Q: The target is a STAS/SEC14 domain-containing protein from Flavobacteriaceae: MPLKLKHTLNRDYLKVEILGERTAGMEVAESKAIWKEISELVNRKQKTRVLALMKVQGRLPINSAFQIAESAKNLGWSQNYKLAVVAGSEAVLMNIRLSEMIMTNLGYEMKLFGSARMARKWLLSD

The starting nanobody, numbered sequentially along its chain, is: QVQLQESGGGLVQAGGSLRLSCTASGRTSSINQMGWFRQAPGKEREFVATVILELGLTDYADSVKGRFTISRDNAKNTVYLQMNSLKPEDTAVYYCAAGGLRNPYDPDKQDYWGQGTQVTVSS

A: All structures and outcomes here are computed predictions, with nothing measured in a lab.

Q: What does the first trial, binder Asn32 to Phe in CDR1, do?

A: It ranks about the same, so the start remains the working design. Asn32 has no steady target contact, and Phe only grazes target Met101. Binder Glu54 gains a salt bridge to target Arg97, without evident benefit.

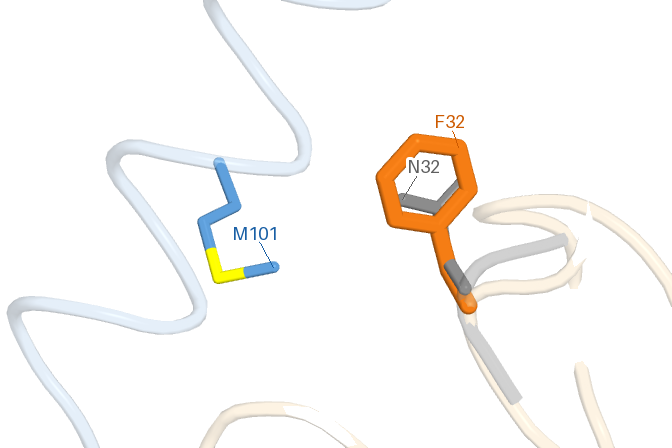
Asn32 to Phe is shown near target Met101, with the old side chain gray, the new one orange and the target blue. Dashes in these pictures mark polar contacts in a single prediction; the text follows the consensus of the predictions, so the two can differ.

Q: What about Asp59 to Asn in CDR2, with Asn103 to Phe and Tyr105 to Phe in CDR3?

A: Together they are predicted to diminish binding greatly. Beforehand, binder Tyr105 rests against target Ile62 and Asn63, while Asp59 and Asn103 make only glancing contacts. The variant cannot be placed confidently, so its contacts offer no explanation.

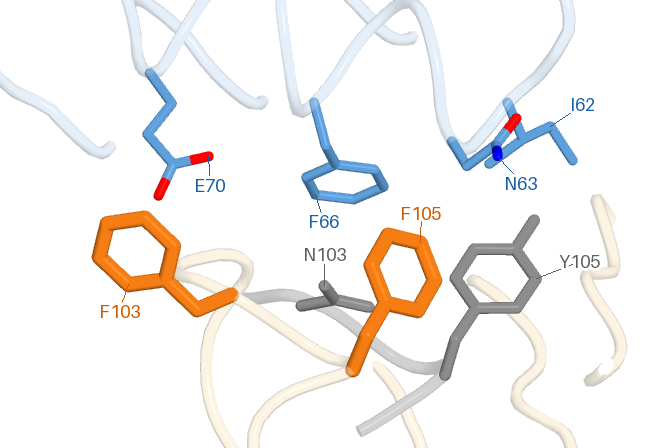
Tyr105 to Phe and Asn103 to Phe appear with target Ile62, Asn63, Phe66 and Glu70.

Q: And Pro104 to Met alone, in CDR3?

A: It ranks far worse. Met still lies against target Phe66, and binder Arg102 gains a salt bridge to target Glu70. However, binder Leu101 loses target Ile102, and binder Tyr105 loses target Ile62. Proline's rigid ring may hold the loop in a shape that suits its neighbors.

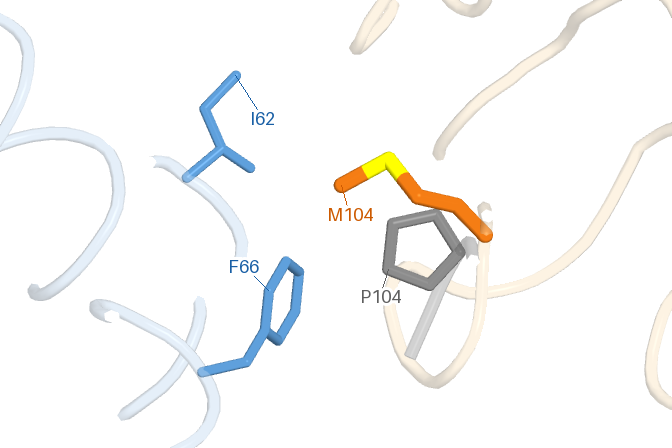
Pro104 to Met is drawn beside target Ile62 and Phe66.

Q: How does Leu55 to Trp in CDR2 fare?

A: This is expected to reduce affinity sharply. Trp covers target Arg97, Leu98 and Met101 as Leu does, but binder Leu57 comes away from target Leu98. The bulky ring may disturb the fit next door.

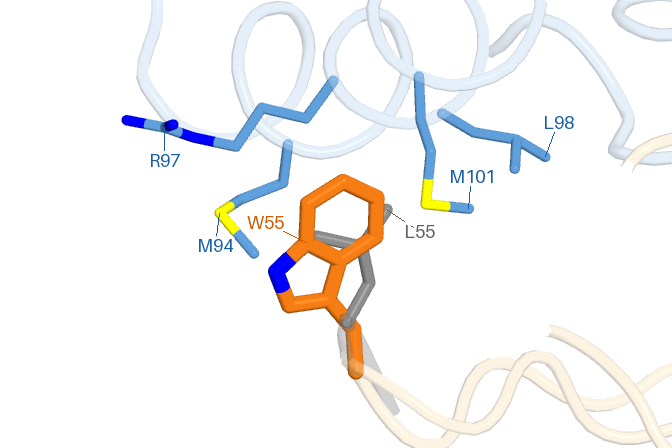
Leu55 to Trp is shown with target Met94, Arg97, Leu98 and Met101.

Q: What happens with Leu55 to Gln, plus Leu101 to Met and Asn103 to His in CDR3?

A: The set is expected to hurt considerably. The binder's new Met adds a backbone hydrogen bond to target Asn105, and His settles against target Phe66 and Glu70. Yet Gln only skims the patch that Leu55 covers, and binder Tyr105 loses target Ile62. Weaker hydrophobic packing may outweigh the gains, though no substitution is isolated.

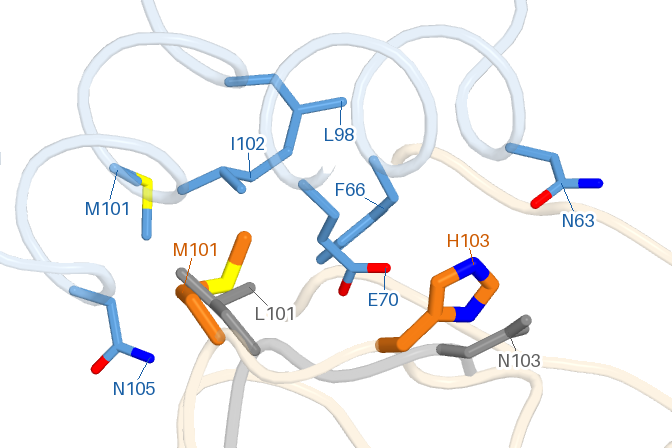
Leu101 to Met and Asn103 to His appear with target residues including Phe66, Glu70, Met101 and Asn105.

Q: What of Gln110 to Leu in CDR3?

A: It ranks better and becomes the working design. Neither side chain touches the target steadily, so the contacts do not explain the gain.

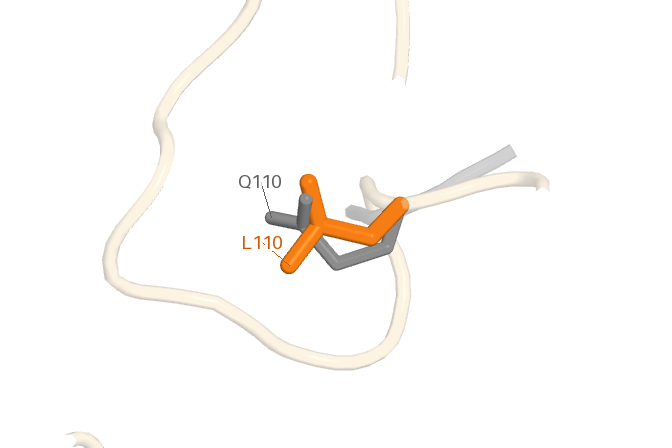
Gln110 to Leu is shown with no target residue near enough to draw.

Q: Next come Ile52 to Val in CDR2, Leu55 to Gly and Leu101 to Arg. What follows?

A: Binding is predicted to diminish greatly, and no reliable pose emerges. In the working design, these residues cover a largely hydrophobic target surface including Phe66, Leu98, Met101 and Ile102. Stripping away side-chain carbon while adding a charge plausibly suits it poorly.

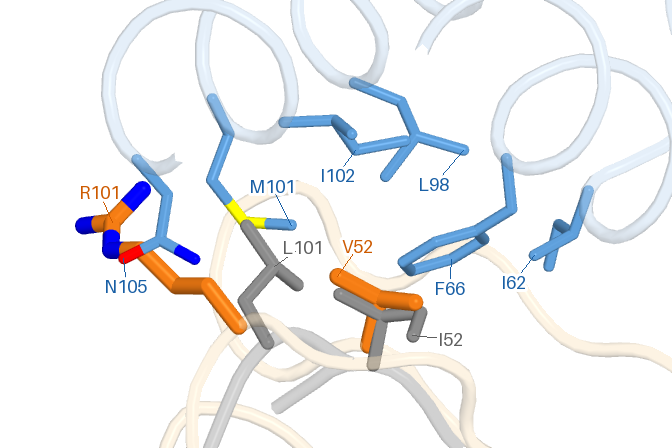
Leu101 to Arg and Ile52 to Val are drawn with target residues including Phe66, Leu98, Met101 and Ile102.

Q: And Glu54 to Asp in CDR2, with Arg102 to Glu and Pro104 to Ser in CDR3?

A: That trial ranks worse. The shorter Asp hardly reaches target Met101, Ser gives up proline's packing against target Phe66, and binder position 102 only brushes that ring either way. Binder Leu101 also loses target Ile102. New contacts, including a salt bridge from binder Asp59 to target Arg59, apparently fail to compensate.

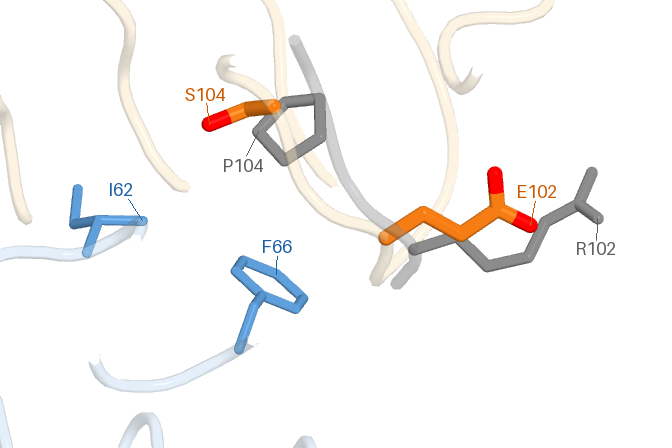
Pro104 to Ser and Arg102 to Glu appear beside target Ile62 and Phe66.

Q: What about Ile52 to Val, Leu55 to Asp and Asp59 to Glu, all in CDR2?

A: They are expected to reduce affinity severely, and the variant's placement is uncertain. Asp would put a charge where binder Leu55 meets target Leu98 and Met101, a plausible penalty that cannot be separated from the other substitutions.

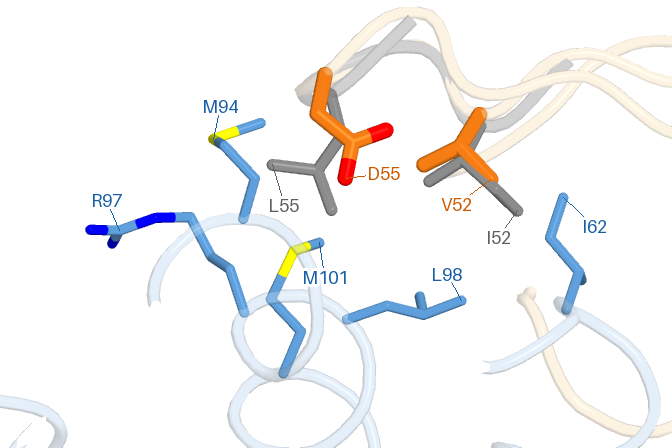
Leu55 to Asp and Ile52 to Val are laid onto the earlier design's pose, near target Ile62, Met94, Arg97, Leu98 and Met101.

Q: How do Gln33 to Ala in CDR1, and Asp106 to Arg and Lys109 to Leu in CDR3, compare?

A: They are predicted to boost binding, and all three join the working design. None has steady target contact before or after. Elsewhere, binder Ile52 gains packing against target Ile62, while target Arg59 gains a backbone hydrogen bond from binder Thr58 and a salt bridge from binder Asp59. The effect may be indirect, through loop shape.

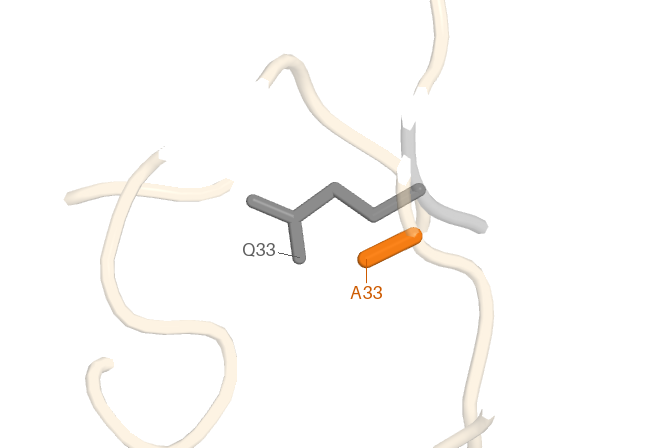
Gln33 to Ala is shown without target residues, as none lies close enough.

Q: What comes of Arg102 to Leu, Asn103 to Arg and Pro104 to Ile?

A: This CDR3 combination ranks far worse. Leu reaches target Asn105 and Leu106, but Arg forfeits the hydrogen bond that binder Asn103 now makes to target Asn63. Ile keeps target Phe66 while losing target Ile62. Binder Asp59 also loses its salt bridge and hydrogen bond, suggesting that the disturbance spreads to CDR2.

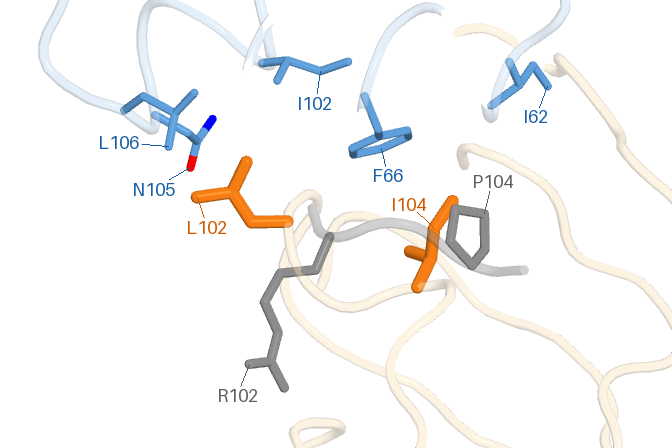
Arg102 to Leu and Pro104 to Ile appear with target Ile62, Phe66, Ile102, Asn105 and Leu106.

Q: And Ile31 to Leu and Asn32 to Phe in CDR1, with Ile52 to Val?

A: These are expected to enhance affinity and are carried forward. Phe32 now nestles against target Phe66, Leu98 and Met101, a hydrophobic setting suited to its ring. Val52 keeps target Ile62 but releases target Leu98, and binder position 31 has no steady contact either way. Binder Glu54 and Leu101 lose some packing. Since Phe32 alone is neutral in the starting design, the smaller Val may make room for it, though no trial isolates that.

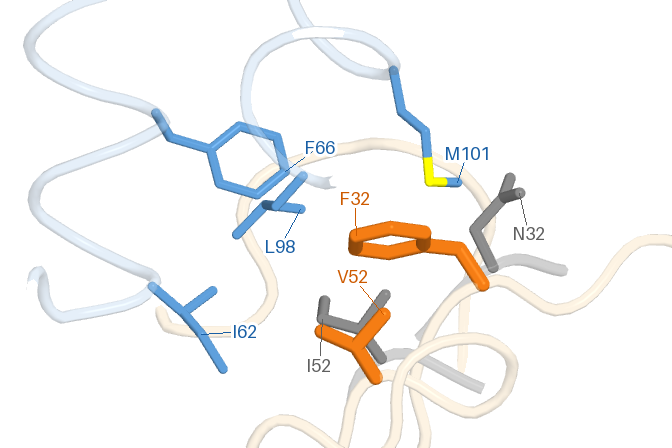
Asn32 to Phe and Ile52 to Val are shown with target Ile62, Phe66, Leu98 and Met101.

Q: What do Thr50 to Met and Leu57 to Phe in CDR2, with Leu101 to Ile, do?

A: They are expected to hurt greatly. Met packs more fully against target Ile62, Phe keeps leucine's partners, and Ile adds target Ile102 and a backbone hydrogen bond to target Asn105. However, both polar links to target Arg59 disappear, and binder Leu55 loses target Met94. Extra bulk may displace CDR2.

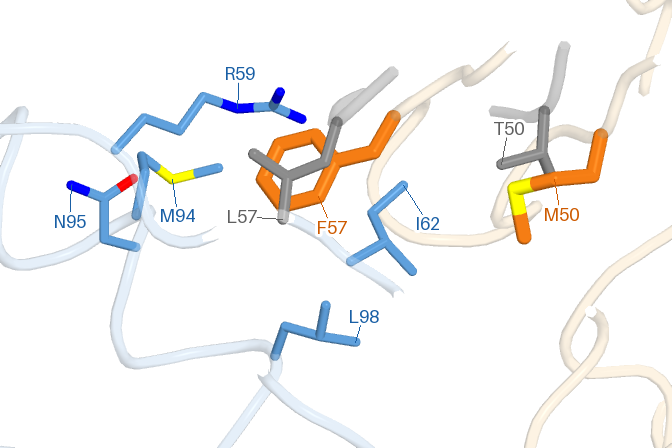
Leu57 to Phe and Thr50 to Met appear with target Arg59, Ile62, Met94, Asn95 and Leu98.

Q: How about Leu57 to Ile, Asn103 to Met and Tyr105 to Trp?

A: The variant ranks far worse. Ile retains target Ile62, Met94 and Leu98, and Trp adds target Phe66, but Met loses the hydrogen bond to target Asn63. That loss may contribute, as may the altered side-chain shapes.

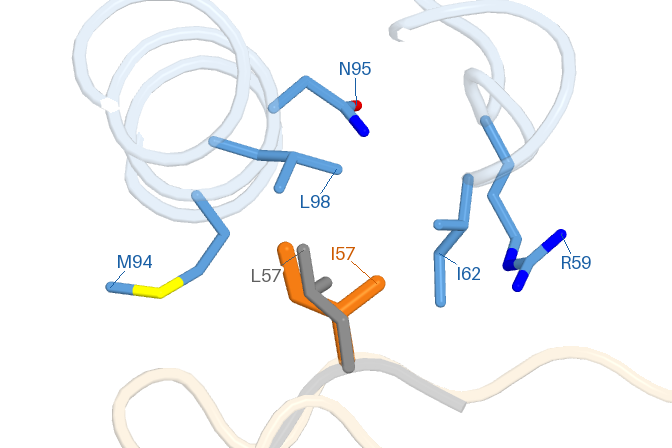
Leu57 to Ile is drawn among target Arg59, Ile62, Met94, Asn95 and Leu98.

Q: And Asn103 to Met by itself?

A: It is predicted to diminish binding, though less than the preceding combination. Met keeps target Phe66 and reaches target Ile102, Asn105 and Leu106, again at the expense of the bond to target Asn63. A small, well-placed amide seems more valuable here than wider hydrophobic contact.

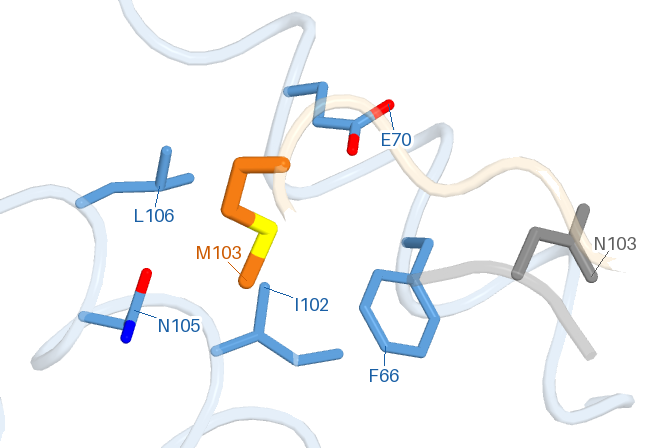
Asn103 to Met is shown with the old binder laid onto the new pose, near target Phe66, Glu70, Ile102, Asn105 and Leu106.

Q: What happens with Phe32 to Asn, Asn103 to Arg and Leu109 to Lys?

A: The set is expected to reduce affinity sharply. Asn32 merely brushes target Met101, giving up the aromatic packing. Arg trades the hydrogen bond to target Asn63 for a salt bridge to target Glu70, and binder position 109 still lacks steady contact. Either loss could matter.

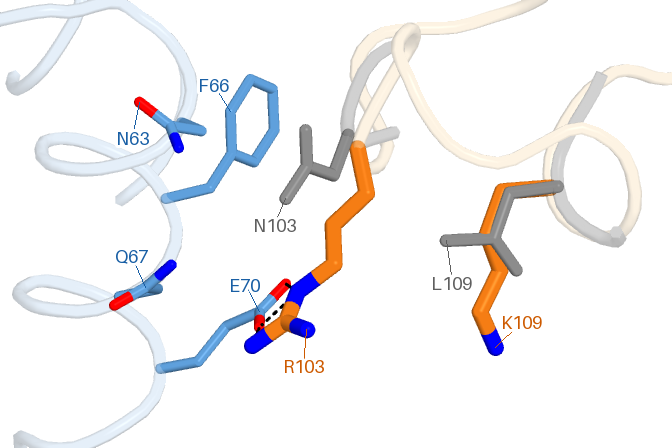
Asn103 to Arg and Leu109 to Lys appear with target Asn63, Phe66, Gln67 and Glu70.

Q: Which design is best overall?

A: It is the working design carrying Ile31 to Leu, Asn32 to Phe, Gln33 to Ala, Ile52 to Val, Asp106 to Arg, Lys109 to Leu and Gln110 to Leu. It ranks far better than the start, with a confidently predicted interface.

Its sequence is: QVQLQESGGGLVQAGGSLRLSCTASGRTSSLFAMGWFRQAPGKEREFVATVVLELGLTDYADSVKGRFTISRDNAKNTVYLQMNSLKPEDTAVYYCAAGGLRNPYRPDLLDYWGQGTQVTVSS

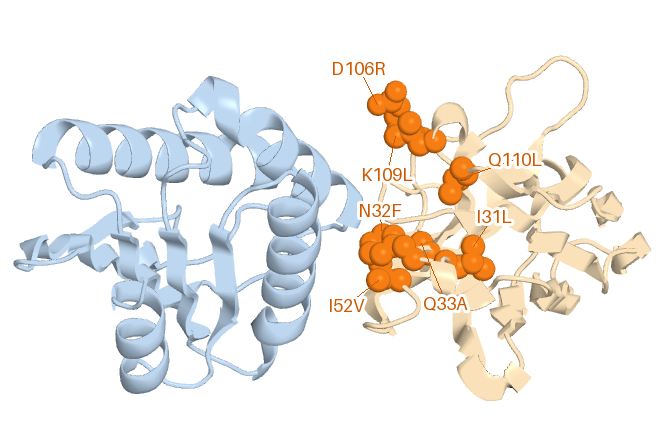
The whole final complex shows the target in pale blue and the binder in pale orange, with side chains that differ from the start as orange spheres.

Q: What does this target want from a binder?

A: The predictions favor closely fitted hydrophobic side chains over the target's helical surface at Ile62, Phe66, Met94, Leu98 and Met101. The binder supplies leucines at 55, 57 and 101, an aromatic Phe32 alongside a small Val52, a rigid Pro104, and the ring of Tyr105.

They also favor specific polar links. Binder Asn103 hydrogen bonds to target Asn63, the backbone of binder Thr58 bonds to target Arg59, and the binder's acidic Asp59 engages both target Arg59 and the backbone of target Ile62. Substitutions outside the contact surface are expected to help too, as at binder position 110.

The clearest things to avoid, from single substitutions in the binder, are Trp at 55 and Met at 103 or 104. Combined trials also argue, less directly, against polar residues or Gly at 55, a charge at 101, other replacements of Asn103 or Pro104, and added bulk at 50 and 57. New contacts often fail to make up for those they displace.